Shaping a minibinder for a Bifidobacterium methyltransferase

The target is a protein-(glutamine-N5) methyltransferase from Bifidobacterium, possibly just one domain of it.

Target sequence: MTEIVTMKLGPRRKLGWAEDLPEGGTRHLVGWDPKMEGDFEEIWRSGNSWWRLEPGRAVRCDLGIILTPDNVVACVAKINGIIKRDDMRMGFIGKPIHGEYDNWIGKTLERNDSKNPIAYFDERAILPPSKVTKDTEKLNR

The starting minibinder has 76 residues: MRRRRRYWAIFPVPKGATEADMRALFAKYSRIMSKRNGGKPPPAEAYIFRDDEDGRDYYLFIFDVDEPESSLSFFQ

Computed backbone of the complex, before any changes:
Amino acid sequence: MTEIVTMKLGPRRKLGWAEDLPEGGTRHLVGWDPKMEGDFEEIWRSGNSWWRLEPGRAVRCDLGIILTPDNVVACVAKINGIIKRDDMRMGFIGKPIHGEYDNWIGKTLERNDSKNPIAYFDERAILPPSKVTKDTEKLNR
Amino acid sequence: MRRRRRYWAIFPVPKGATEADMRALFAKYSRIMSKRNGGKPPPAEAYIFRDDEDGRDYYLFIFDVDEPESSLSFFQ
Repeated sequence: MTEIVTMKLGPRRKLGWAEDLPEGGTRHLVGWDPKMEGDFEEIWRSGNSWWRLEPGRAVRCDLGIILTPDNVVACVAKINGIIKRDDMRMGFIGKPIHGEYDNWIGKTLERNDSKNPIAYFDERAILPPSKVTKDTEKLNR
Repeated sequence: MRRRRRYWAIFPVPKGATEADMRALFAKYSRIMSKRNGGKPPPAEAYIFRDDEDGRDYYLFIFDVDEPESSLSFFQ
């Protein structure tokens, strides 16, 4: 059973200082702003790190999805690894995917009522890209 | 102010991966961690393990970093 990990962003906000990224470099801004739409690198940089989660479950996922606060798919990424810190927060090592999942962008992926920004889906519970059309609004089966 | 922090970097091992591939990956993350460790390579260990649930092999690199507290991410 293969799972897809999802990471839900909060609203766009400025950090108090530069925050290290898992693969090097820093960020000063996190969260989602509609102006970011289509900027998969910035969306990934905003949402790829320092989440409370179990690294074993997450690292078995090959695919990650960054969600807006409204459960709208903003970015799909290939997951290549995880860095765990001793404060139980994880950063994903990965790369945004261009092309293959573009028709998922802007579609809704409904989650349960949990306040946890991290959620997992069985890959079979999400429409494959070949089944997503202009009329599709929600990706959950 | 500085604090000691342990990082575990975990990667699925690709099919056909060589020891050289592992060493290159380790060197990459050692360099990243050096920037957090005052410009010096931190103490580190490297392991390979198999996850019985998925049958895949994983690299595990462990780094002990002495980094500034300003690296904390309270606001995520």

The site centres on the target's strand from Asn80 to Arg85 and the adjoining Asp86, with Trp17 to Glu23 and Val59 to Asp62 nearby. All structures and binding outcomes here come from calculation, not experiment. Each step makes swaps in the best binder so far, called the parent.

What do R6Y, Y7I, Y58I and S70W do? Binder Arg6 hydrogen-bonds to target Asp86, Tyr7 rests on target Ile83 and Arg85, Tyr58 on target Val59, and Ser70 on target Trp17. Predicted binding is greatly reduced. The binder shifts and loses those Asp86 bonds and the packing at positions 58 and 70, so several anchors probably fail together.

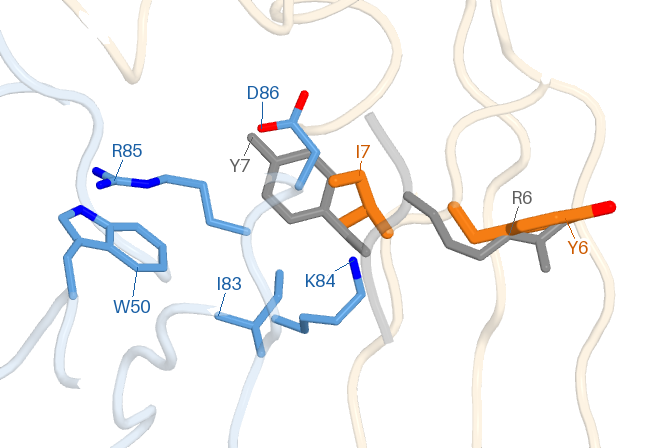
Y7I and R6Y near target Ile83 to Asp86, with old side chains gray, new ones orange and target residues blue. Dashes in these pictures mark polar contacts in a single prediction; the text follows the consensus of the predictions, so the two can differ.

How does R6Y fare with Y29H, R56K and Q76R? Binder Tyr29 hydrogen-bonds to target Glu23 and covers target Ile83 and Ile93. Arg56 forms a salt bridge with target Asp62, and Gln76 touches target Val30 and Ser49. The set is expected to hurt badly. No reliable bound arrangement emerges, so contacts cannot explain why.

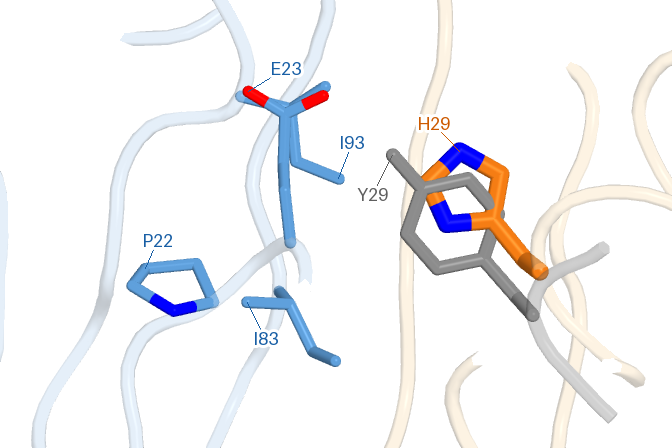
Y29H near target Glu23, Ile83 and Ile93.

What about R6E, A9G, Y29F and F75W? Besides the contacts at positions 6 and 29, binder Ala9 grazes target Ile82 and Ile83, and Phe75 makes a backbone hydrogen bond with target Arg13. Predicted binding is essentially unchanged. The binder shifts, but Phe29 still covers both target Ile83 and Ile93, suggesting that the ring matters more than tyrosine's hydroxyl.

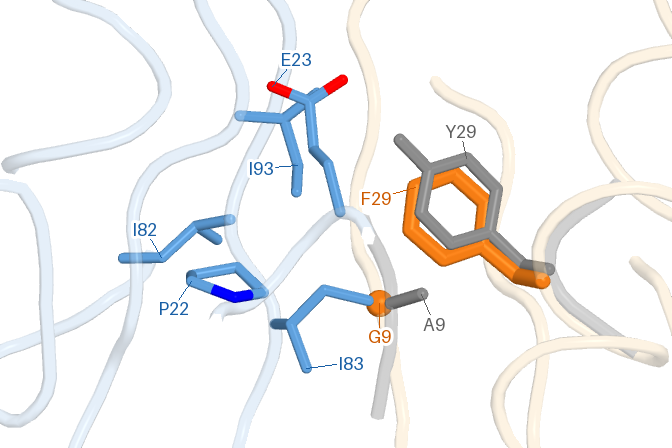
Y29F and A9G near target Glu23, Ile82, Ile83 and Ile93.

What happens with W8E and F74P? Binder Trp8 pairs its backbone with target Lys84 and lies against that residue through Asp86, while Phe74 has no stable contact. The pair is expected to help, and this becomes the parent. Glu8 keeps the backbone bond and packs on target Lys84, whose positive charge may suit it. Pro74 settles on target Trp17, as prolines often do on aromatic rings. Either swap could be responsible.

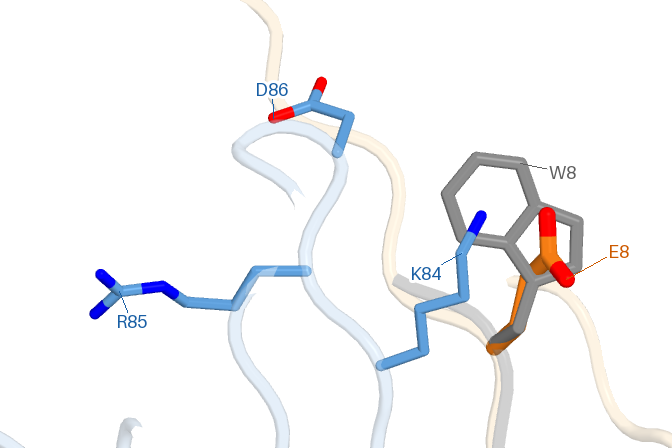
W8E beside target Lys84, Arg85 and Asp86.

What follows from Y29D and P74F? Binder Tyr29 covers the two target isoleucines, and Pro74 sits on target Trp17. This is expected to be a weaker binder. It shifts, with Asp29 keeping only target Ile93 and Phe74 leaving target Trp17. A short, charged side chain is probably a poor cover for a hydrophobic patch.

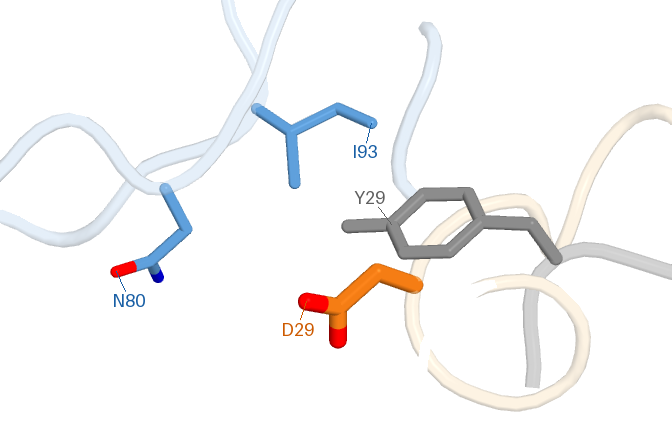
Y29D near target Asn80 and Ile93, with the old binder laid onto the new pose.

Where do R6H, I10L, I32H and Q76Y lead? Binder Arg6 holds target Asp86, Ile10 packs against target Val59 and Ile82, Ile32 meets target Glu23, and Gln76 now hydrogen-bonds to target Arg89. Predicted binding is sharply reduced. His6 loses its packing and Tyr76 its bond, but most contacts survive, leaving the size of the drop unexplained.

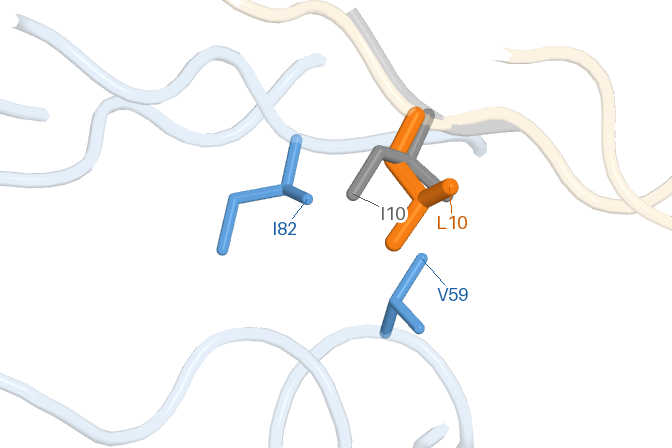
I10L beside target Val59 and Ile82.

How do R5V and F75N compare? Binder Arg5 forms a salt bridge with target Asp86 but lies against the like-charged target Arg85. Phe75 now has no lasting contact. Predicted binding stays about the same. Val5 only brushes both target residues, so lost attraction and relieved repulsion may cancel.

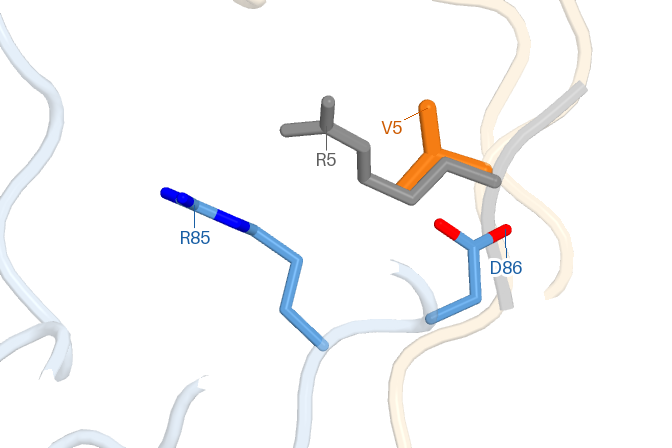
R5V near target Arg85 and Asp86.

What comes of E8G, A9Q, R56P and P74V? The old binder residues respectively hold target Lys84, graze target Ile82 and Ile83, pair with target Asp62, and rest on target Trp17. This is expected to be a much weaker binder. The model cannot place it with confidence. Glycine and proline both tend to destabilize strands, which could matter at positions 8 and 56.

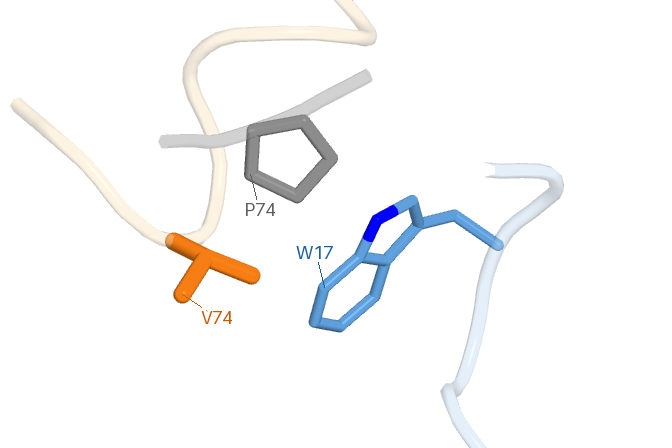
P74V near target Trp17, with the variant laid onto the earlier design's pose.

What if R5V and F75N come with M33F and E53R? Binder Met33 now scarcely reaches target Ile83, and Glu53 lies against target Arg60. Predicted binding is improved, and all four swaps carry forward. Phe33 packs against target Ile83, while Arg53 stays on target Arg60 despite their like charges. Since R5V and F75N were neutral together, the added pair probably supplies the gain, most plausibly through the ring's hydrophobic contact.

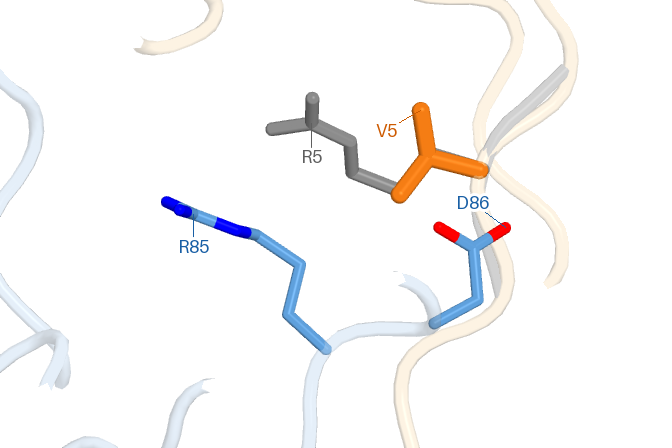
R5V beside target Arg85 and Asp86.

What is the effect of V5A, E8Q, E67D and P74L? Binder Val5 skims target Arg85 and Asp86, Glu8 holds target Lys84, Glu67 sits near the like-charged target Asp20, and Pro74 now just brushes target Trp17. These swaps are expected to hurt. Asp67 and Leu74 make no stable contacts. Gln8 keeps glutamate's contacts without its charge, which may be part of the cost.

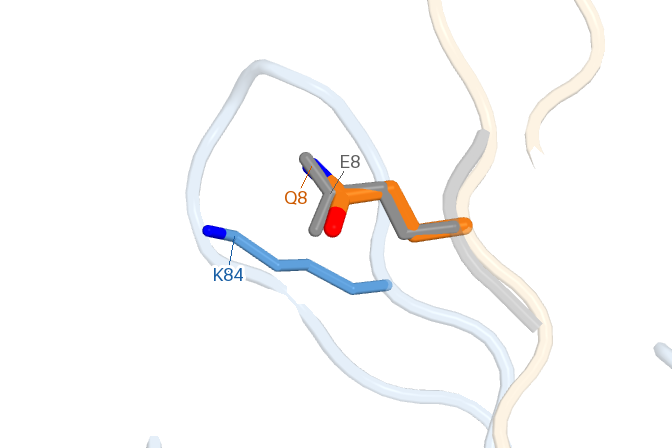
E8Q beside target Lys84.

How do A9M, R53D, S71Y and Q76E play out? Binder Arg53 rests on target Arg60, while Ala9, Ser71 and Gln76 only graze the target, at Ile82 and Ile83, Asp20, and Arg89 respectively. Predicted binding is reduced. Tyr71 gains packing, Glu76 gains a salt bridge, and Asp53 pulls back. Met9 reaches target Ile83 and Ile93, but binder Tyr29 and Phe33 both lose target Ile83, perhaps crowded out.

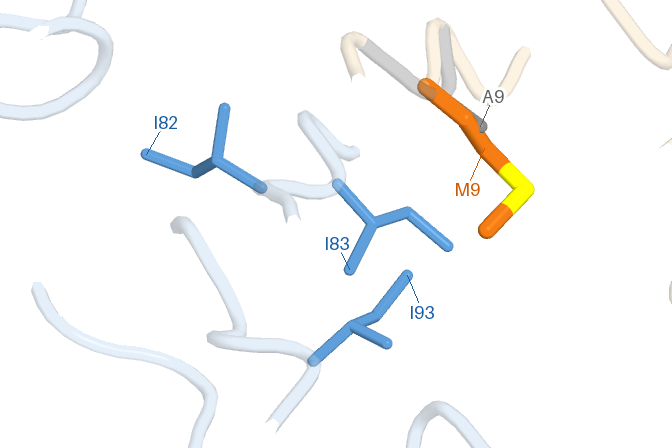
A9M near target Ile82, Ile83 and Ile93.

What do Y58R and S73G bring? Binder Tyr58 lies on target Val59, and Ser73 hydrogen-bonds to target Glu19. Predicted binding is about unchanged. Arg58 keeps the packing, presumably through its long carbon stem. Position 73 loses its bond, which small gains elsewhere may offset.

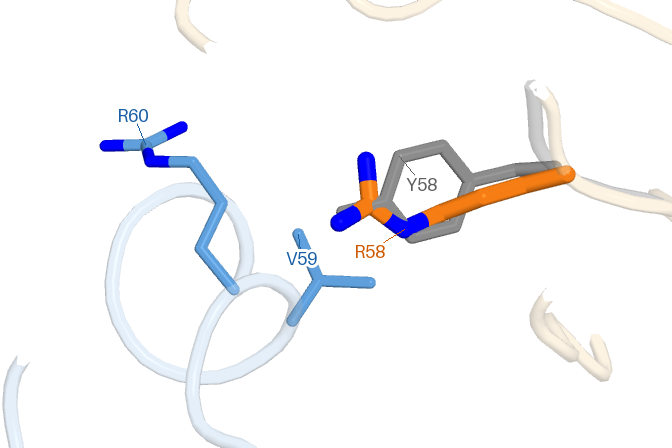
Y58R near target Val59 and Arg60.

What about E8S, R36H, R56K and E67L? Binder Glu8 holds target Lys84, Arg36 and Arg56 form salt bridges with target Asp20 and Asp62, and Glu67 sits near target Asp20. The combination is expected to hurt greatly. Ser8 keeps only its backbone bond, His36 makes a hydrogen bond in place of the salt bridge, and Lys56 and Leu67 have no firm contact. Losing both salt bridges probably contributes.

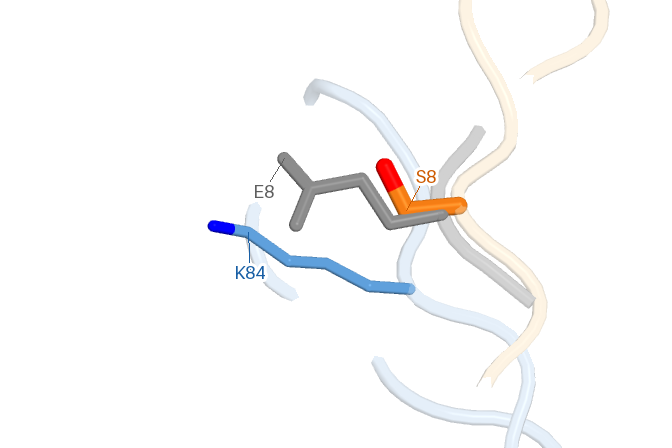
E8S beside target Lys84.

How do R4P and Y29Q fare? Binder Arg4 hardly touches target Asp86, while Tyr29 covers target Ile83 and Ile93. The result is expected to be a weaker binder. Pro4 is just as marginal a contact, but Gln29 only skims the isoleucines, making the lost ring the likelier cause.

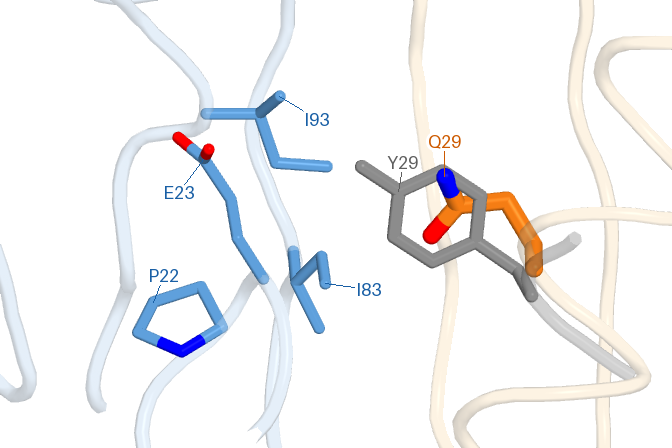
Y29Q near target Glu23, Ile83 and Ile93.

What happens with V13I and D52E? Neither binder Val13 nor Asp52, both in loops, has a lasting target contact. Predicted binding is practically unchanged. The similar replacements also stay clear of the target, which probably explains it.

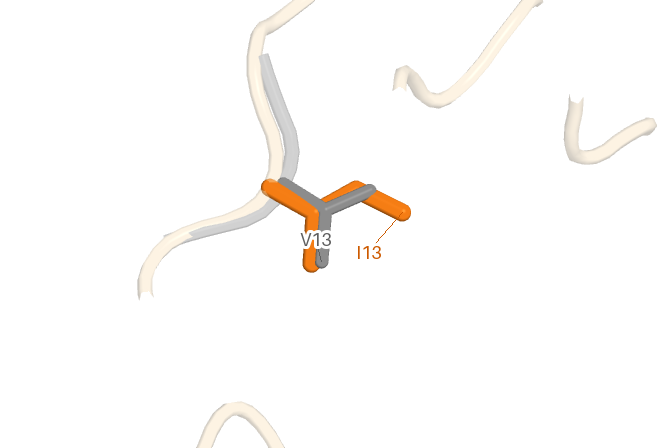
V13I, with no target residue close enough to draw.

What if Y58R and S73G come with Y59W and E67Q? Binder Tyr58 and Ser73 touch target Val59 and Glu19, Tyr59 has no stable contact, and Glu67 sits near target Asp20. This is expected to be a stronger binder, and it becomes the parent. Gln67 replaces a repulsion with a hydrogen bond to target Asp20, while Trp59 stays off the interface. Y58R and S73G were neutral together, so E67Q is the likeliest contributor, though an indirect effect of Y59W remains possible.

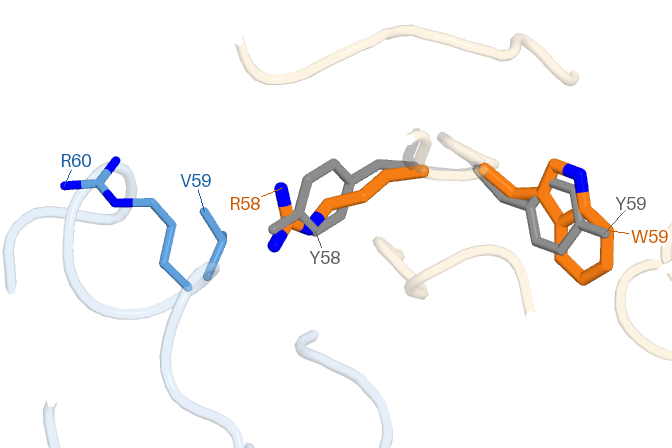
Y58R and Y59W near target Val59 and Arg60.

That design is the best overall, with a confidently modelled interface and predicted binding greatly improved over the start. It carries R5V, W8E, M33F, E53R, Y58R, Y59W, E67Q, S73G, F74P and F75N.

Final sequence: MRRRVRYEAIFPVPKGATEADMRALFAKYSRIFSKRNGGKPPPAEAYIFRDDRDGRDRWLFIFDVDQPESSLGPNQ

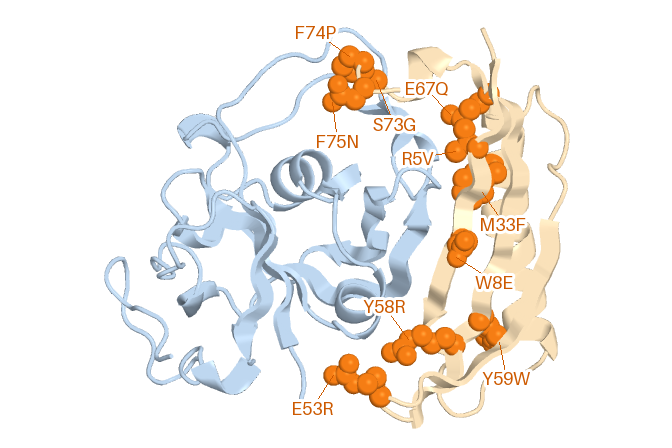
The final complex, with the target pale blue, the binder pale orange and the changed side chains as orange spheres.

The predictions favor a binder strand whose positions 6, 8 and 10 pair with the backbone of target Asp86, Lys84 and Ile82, with glutamate at 8 beside the lysine. They favor aromatic rings at binder positions 7, 11, 29 and 33 over the hydrophobic patch of target Ile83 and Ile93. Around that core, they favor binder Arg36 and Arg56 for target Asp20 and Asp62, a neutral hydrogen-bonding Gln67 near target Asp20, and Pro74 against target Trp17.

They disfavor small or polar replacements for the ring at binder position 29, bulk at 9, loss of the acid at 8, and removal of either salt-bridging arginine at 36 or 56. Because every step combines swaps, each single-position preference remains an inference.